The target was a trafficking protein particle complex subunit from Mesangiospermae.

Target sequence: MIVCVAVVGHQNNPLYIQSFTDADDALKLHHIVHCSLDVVDERVNNPKKSGPTLNETFLGLLYPTENYKVYGYLTNTKVKFILVTTDLDVRDADVRNFFRRFHAAYVDAVSNPFHVPGKKITSKTFAETVSTIVKSFGLSSAG

Starting minibinder sequence: NEMREALEELFEKLNEEQRRELKRWVRRRYRIRLRELGSEEAAERDIVRLLRMFKADFKDYVQQ

Co-folded model of the target and the binder:
């Protein structure tokens, strides 16, 4: 179950964050997203330490916890996507598909000619599309 | 026809400078998408889809 998604700008500024849990857990998930940015920065700055990467845009599992898996994705414009899930058996293929759809939704949202680069994403259609993608996550699996 | 209708609906909410900016955006987007998709019809559908999204998001991006 996806519990949080985020879009983080090039300078680690939050552009969008949405949790799908109770308000009490939302702050914990925001902290988890914030902490994950250090891992992203390490992988970007030390690519040889991560080994050969088939796809620079998919960062894979950033770190597991007992209750969560945190995944990352980096765009060509250095915007970061973060996914937090409670599904500890999630397949990388499903996460790649999520990021593909999430990236498409992000591109649509920032394609608005009146969108200001670096500003928070306030688009209602983006929020609705993200909710749809999250809701459909795992429909093709027993996870 | 669909593209013209979608543009006219946005134009009613925009000033002249914003209309020029939107027209420039449409021309640029069409050229790029035609190259990527290889079809004028596909490029036009993509633009219409986005213009409808801009109408739905109007207050989120543009003040009137």
């Amino acid at each position: 179950m996806i519990v949080c998604v985020a879009v983080v700008g090039h300078q680690n500024n939050p552009l969008y964050i949405q949790s799908f849990t109770d308000a009490d857990d939302a702050l914990k998930l925001h902290h988890i997203v914030h902490c994950s940015l250090d891992v992203v920065d390490e992988r970007v700055n030390n690519p040889k330490k991560s080994g050969p990467t088939l796809n620079e845009t998919f960062l894979g599992l950033l770190y597991p916890t007992e209750n969560y898996k945190v995944y990352g994705y980096l765009t060509n414009t250095k915007v970061k996507f973060i996914l937090v899930t409670t599904d500890l058996d999630v397949r990388d293929a499903d996460v790649r598909n999520f990021f593909r759809r999430f990236h498409a939704a992000y591109v649509d949202a920032v394609s608005n000619p009146f969108h200001v680069p670096g500003k928070k994403i306030t688009s209602k259609t983006f929020a609705e599309t993200v909710s749809t993608i999250v809701k459909s996550f795992g429909l093709s699996s027993a996870g | 026809n669909e593209m013209r209708e979608a543009l006219e609906e946005l134009f009613e909410k925009l000033n002249e400078e914003q209309r020029r900016e939107l027209k420039r955006w449409v021309r640029r987007r069409y050229r790029i998408r035609l190259r990527e998709l290889g079809s004028e019809e596909a490029a036009e559908r993509d633009i219409v889809r986005l213009l409808r999204m801009f109408k739905a998001d109007f207050k989120d991006y543009v003040q009137q």

All structures and binding effects described here, however plausible, were computed rather than measured.

Trial 1 swapped binder Arg49 to His and Asp57 to Thr. Arg49 had formed a salt bridge with target Asp108, while Asp57 had hydrogen-bonded to target Ser123, Lys124 and Thr125. Carrying these swaps, the binder was predicted to attach far less firmly. No reliable pose emerged, perhaps because both charged anchors were gone, and the starting design remained the baseline.

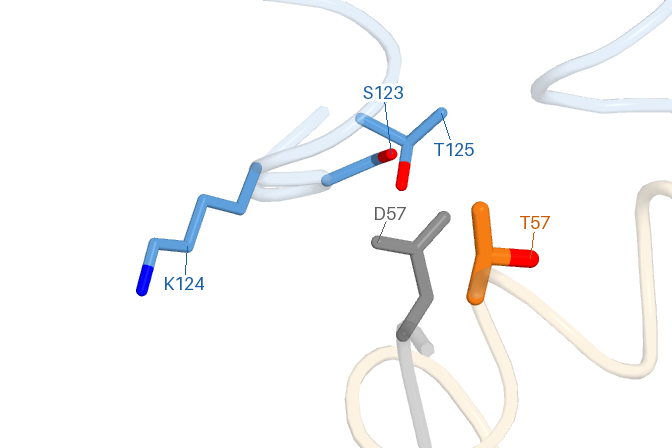
Asp57 to Thr beside target Ser123, Lys124 and Thr125, with the old side chain gray, the new one orange and target residues blue. Dashes in these pictures mark polar contacts in a single prediction; the text follows the consensus of the predictions, so the two can differ.

Trial 2 changed Asp57 to Glu, Asp60 to Asn and Tyr61 to Arg. The aspartates had held the stretch around target Lys124, and Tyr61 had reached target Ala109, Asn112, Phe114, His115 and Ser123. The predicted effect was a large impairment. The binder could not be placed with confidence, so the cause stayed unclear.

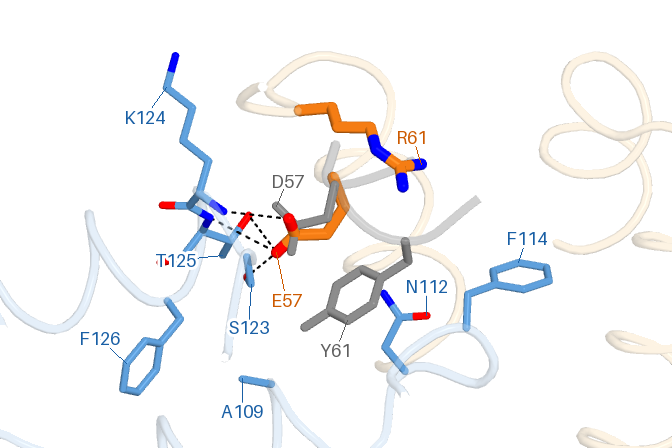
Asp57 to Glu and Tyr61 to Arg near target Asn112, Phe114 and Ser123 through Phe126.

Trial 3 swapped Leu22 to Arg and Val62 to Asn. Leu22 had grazed target Pro113, and Val62 had rested against target Phe114. With these in the binder, predicted affinity fell. Arg22 hydrogen-bonded to the backbone of target Ser111, but binder Trp25 lost its own bond there, and binder positions 18, 21 and 62 left Phe114. New contacts elsewhere apparently did not compensate.

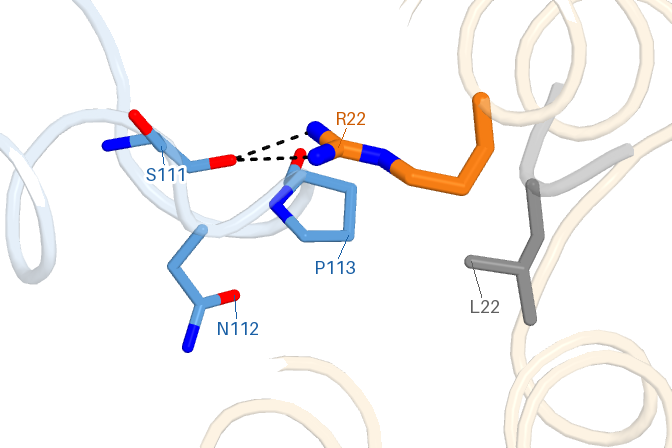
Leu22 to Arg beside target Ser111, Asn112 and Pro113.

Trial 4 changed Leu14 to Gly, Arg49 to Glu and Asp60 to Phe. The old residues had engaged target Phe114, Asp108 and Lys124, respectively. This binder was expected to hold far less firmly. It found no dependable pose, plausibly because it gave up salt bridges and set a negative charge opposite Asp108.

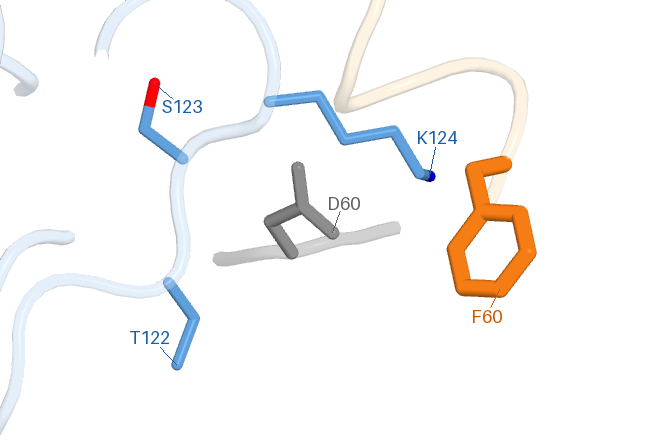
Asp60 to Phe, with the designs overlaid, near target Thr122, Ser123 and Lys124.

Trial 5 swapped Gln18 to Met, Glu21 to Asp and Leu22 to Phe. The first two had lain against target Phe114, with Leu22 just reaching target Pro113. A large impairment was the computed result. Without a trustworthy pose, contacts could not explain it.

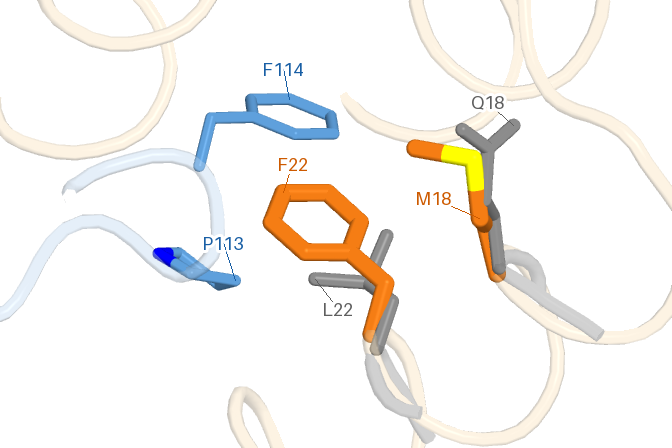
Gln18 to Met and Leu22 to Phe beside target Pro113 and Phe114.

Trial 6 changed Leu14 to Lys and Leu50 to Ala, where the leucines had touched target Phe114 and Asp108, respectively. When these went in, predicted affinity fell sharply. No convincing complex formed, possibly because both swaps removed hydrophobic surface from the interface.

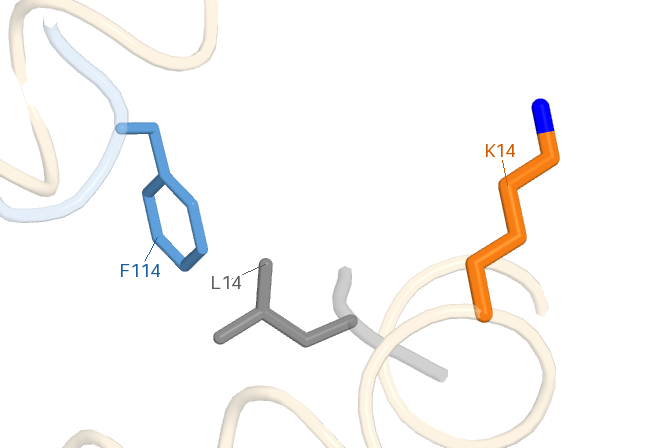
Leu14 to Lys, with the designs overlaid, beside target Phe114.

Trial 7 swapped Phe54 to Tyr, Tyr61 to Asn and Gln63 to Pro. Phe54 had covered target Ser111, Asn112 and Pro113, Tyr61 had made broad contact around target Phe114, and Gln63 had lacked a steady partner. Carrying these, the binder was predicted to attach more firmly, and it became the baseline. Tyr54 kept the ring's contacts and added hydrogen bonds to the backbone of target Asp108 and Asn112. Its hydroxyl may have outweighed the contacts lost at binder positions 60 and 61, although no swap was tested alone.

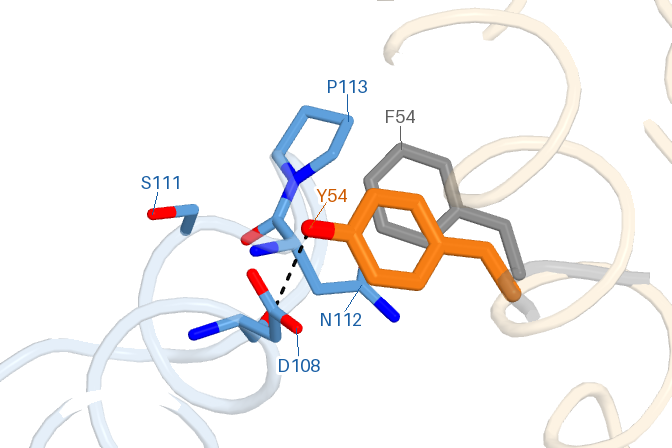
Phe54 to Tyr among target Asp108, Ser111, Asn112 and Pro113.

Trial 8 changed Ile47 to Val, Tyr54 to Phe and Ala56 to Glu. Ile47 had made no lasting contact, Tyr54 had bonded to the target backbone, and Ala56 had brushed target Thr125. The prediction was an impairment. Phe54 kept the packing without the hydrogen bonds, while Glu56 touched Thr125 but approached the like charge of target Glu128. Either could have accounted for the decline.

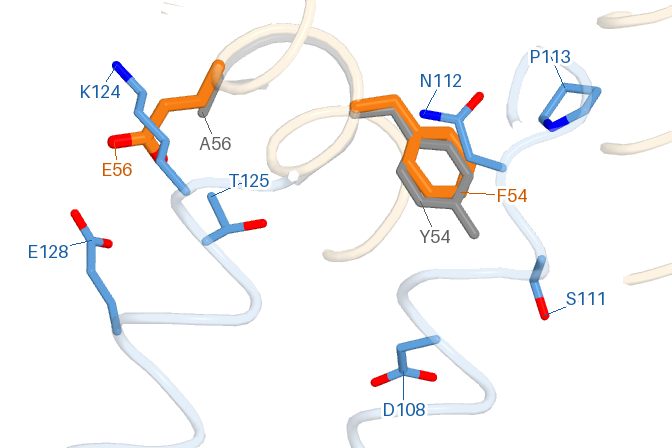
Tyr54 to Phe and Ala56 to Glu near target Asp108, Asn112, Thr125 and Glu128.

Trial 9 swapped Glu21 to Lys and Ala56 to Ile. Glu21 had leaned on target Phe114, and Ala56 had scarcely reached target Thr125. With this pair in place, predicted affinity rose, and both joined the baseline. Lys21 lay against target Pro113 and hydrogen-bonded to its backbone, where lysine could offer a donor that glutamate lacked. Ile56 settled against Thr125, probably adding useful bulk without glutamate's charge.

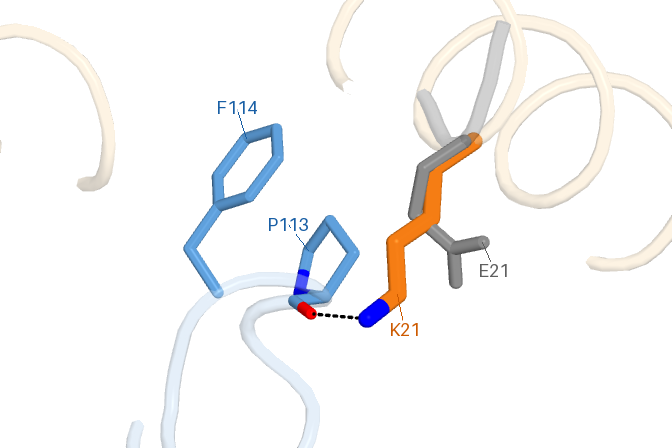
Glu21 to Lys beside target Pro113 and Phe114.

Trial 10 changed Leu22 to Lys, Leu50 to Lys and Asp57 to Trp. Leu22 had skimmed target Pro113 and Phe114, Leu50 had met target Asp108, and Asp57 had gripped target Ser123 through Thr125. The modelled attachment was far less firm. No pose was credible, perhaps partly because a bulky indole could not reproduce aspartate's hydrogen bonds.

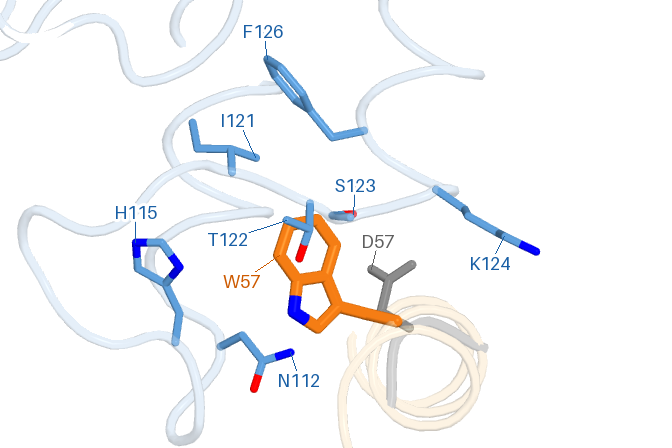
Asp57 to Trp, with the designs overlaid, near target Asn112, Ser123 and Lys124.

Trial 11 swapped Glu17 to Ala, Leu34 to Ala and Val62 to Pro, none of which had steadily touched the target in the baseline. The computed verdict was an improvement, and all three were carried forward. The new residues made no steady contact either, but binder Lys21 and Pro63 now met target Phe114. Proline might have stiffened the binder's tail, though the contacts did not reveal which swap helped.

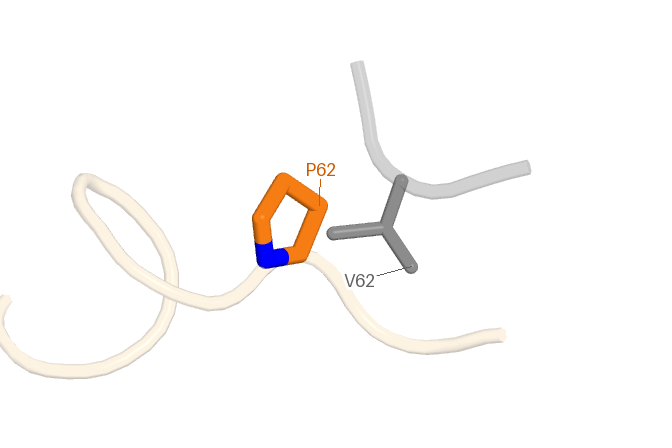
Val62 to Pro, with the designs overlaid and no target residue near enough to draw.

Trial 12 changed Leu22 to Trp, Leu50 to Tyr and Pro63 to Met. Leu22 had grazed target Pro113 and Phe114, Leu50 had touched target Asp108, and Pro63 had rested on Phe114. Once these were introduced, predicted affinity fell steeply. All three new residues touched the target, and Tyr50 hydrogen-bonded to the backbone of target Asp108 and Asn112. However, binder Tyr54 lost its bond to Asp108, Lys21 lost its bond to Pro113, and Leu14 left Phe114. The larger side chains seemed to displace more valuable interactions.

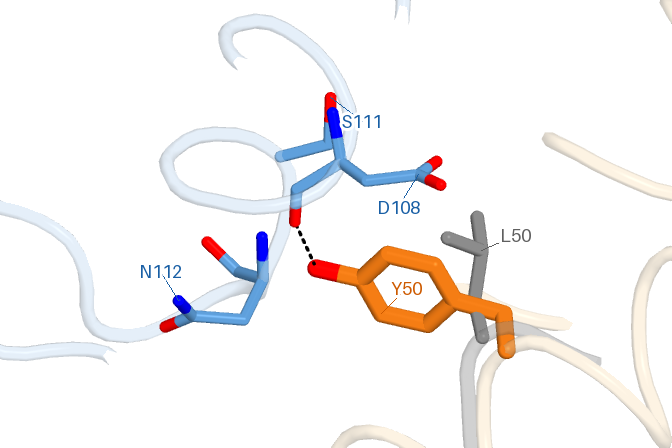
Leu50 to Tyr beside target Asp108, Ser111 and Asn112.

Trial 13 swapped Trp25 to Leu and Arg29 to Leu. Trp25 had lain on target Pro113 and bonded to the backbone of target Ser111, a residue Arg29 only brushed. So altered, the binder was expected to attach far less firmly. Its placement was uncertain, conceivably because leucine offered neither the indole's flat face nor its hydrogen-bond donor.

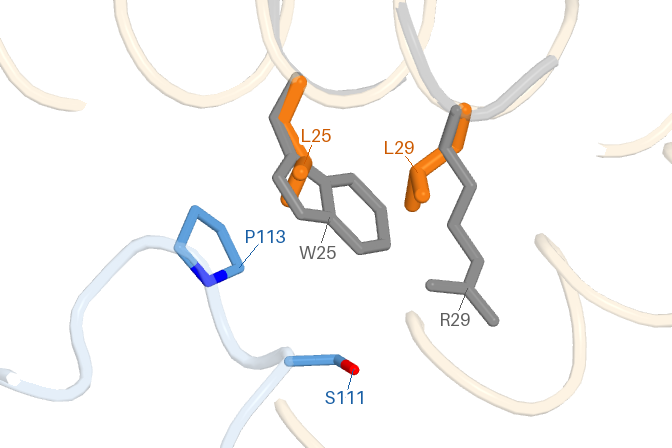
Trp25 to Leu and Arg29 to Leu, with the designs overlaid, near target Ser111 and Pro113.

Trial 14 changed Lys21 to Gln and Asp57 to Glu. Lys21 had engaged target Pro113 and Phe114, and Asp57 had bonded to target Ser123 through Thr125. The forecast was a large impairment. Gln21 preserved lysine's contacts, whereas Glu57 gained a bond to target Asn112 but lost those to the backbone of target Lys124 and Thr125. Binder Ile56 also left Thr125. Glutamate was probably too long for this site, despite having the same charge.

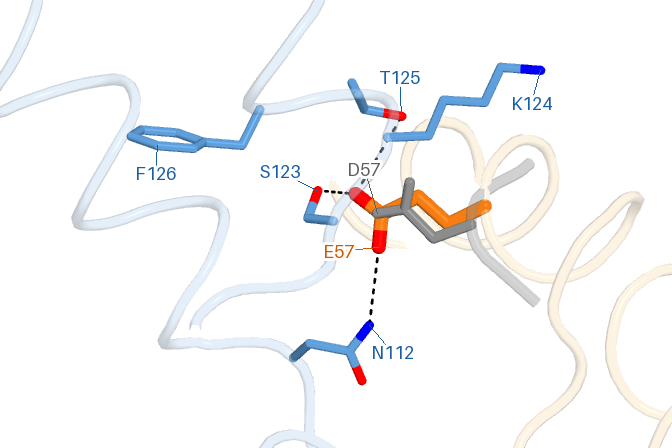
Asp57 to Glu near target Asn112 and Ser123 through Phe126.

Trial 15 swapped Gln18 to Lys, Met53 to Phe and Asn61 to Ser. Gln18 had touched target Phe114, Met53 had skimmed target Asp108 and Thr125, and Asn61 had by now hydrogen-bonded to target Thr122. With these installed, predicted affinity fell greatly. Lys18 still met Phe114, but Ser61 had no steady partner. Phe53 pressed against target Asp108, Ala109 and Thr125, while binder Ile56 and Asp57 lost their packing against Thr125, suggesting that the ring crowded its neighbors.

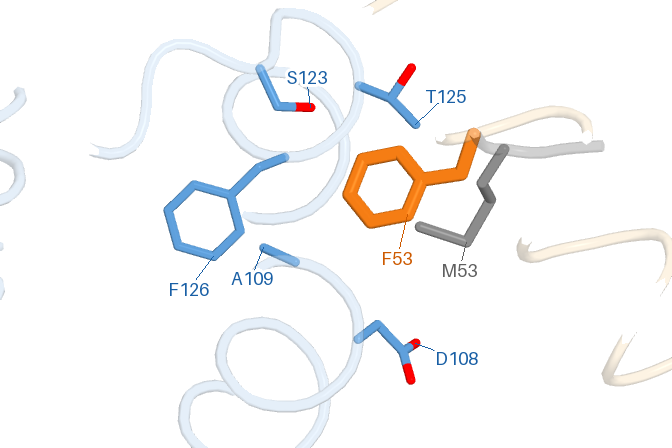
Met53 to Phe near target Asp108, Ala109 and Thr125.

Trial 16 changed Leu22 to Ile, Trp25 to Tyr and Leu50 to Trp. Together, the old residues had lined target Asp108, Ser111, Pro113 and Phe114. The binder bearing them was predicted to hold far less firmly. It had no well-defined pose to show why, though earlier variants at each position had also fared poorly.

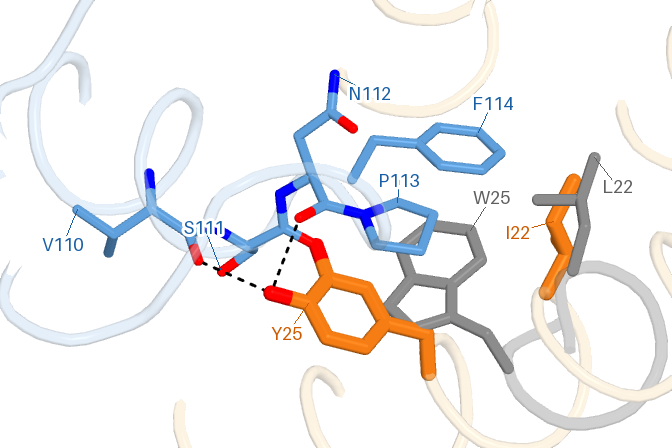
Trp25 to Tyr and Leu22 to Ile along target Val110 through Phe114.

Trial 17 swapped Arg49 to Leu, Phe58 to Val and Asp60 to Ser. Arg49 and Asp60 had formed salt bridges with target Asp108 and Lys124, and Phe58 had touched target Phe114. A large impairment was predicted. Val58 still reached Phe114, but the salt bridges vanished, as did the bond from binder Tyr54 to target Asn112. A new bridge from binder Arg29 to Asp108 was apparently not enough.

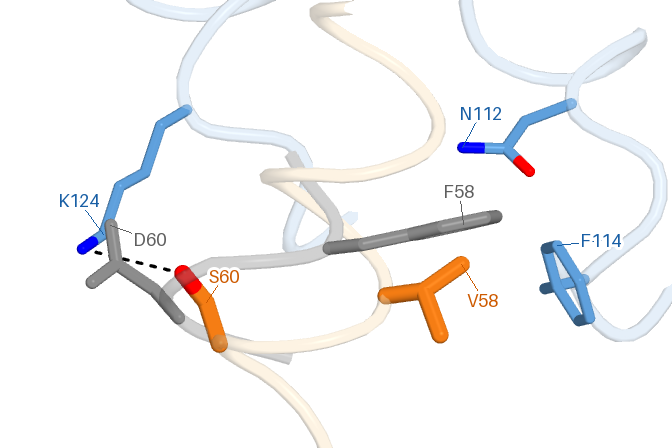
Phe58 to Val and Asp60 to Ser near target Asn112, Phe114 and Lys124.

The best design came from trial 11 and was predicted to bind far better than the start. It carried Glu17 to Ala, Glu21 to Lys, Leu34 to Ala, Phe54 to Tyr, Ala56 to Ile, Tyr61 to Asn, Val62 to Pro and Gln63 to Pro.

Final sequence: NEMREALEELFEKLNEAQRRKLKRWVRRRYRIRARELGSEEAAERDIVRLLRMYKIDFKDNPPQ

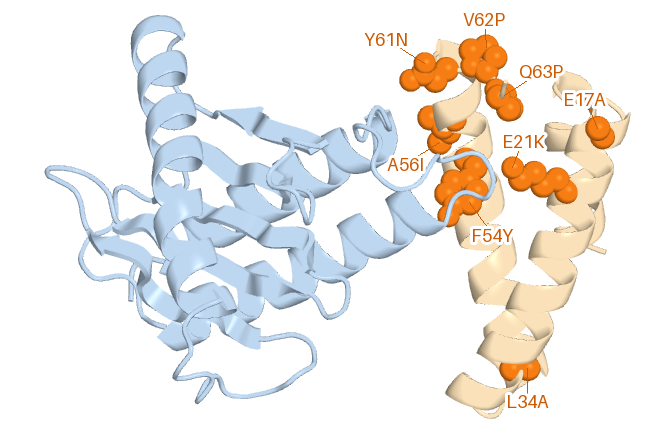
The whole final complex, with the target pale blue, the binder pale orange and side chains that differ from the start as orange spheres.

Because swaps always came in groups, preferences at single positions remained inferences. The predictions favored side chains that both covered the target's Ser111 to Phe114 stretch and donated hydrogen bonds to its backbone: Tyr54, Trp25 and Lys21. They favored a short carboxylate at binder position 57 for target Ser123 through Thr125, with hydrophobic Ile56 alongside, and complementary charges at Arg49 and Asp60 for target Asp108 and Lys124. Target Phe114 was best surrounded by the largely nonpolar contacts of binder Leu14, Gln18, Lys21, Phe58 and Pro63, and leucine remained preferred at binder positions 22 and 50.

The predictions disfavored removing the salt bridges, replacing Trp25 or Asp57 even with similar residues, placing an acid near target Glu128, and putting large aromatics at binder positions 22, 50 or 53, where new contacts tended to come at the expense of established ones.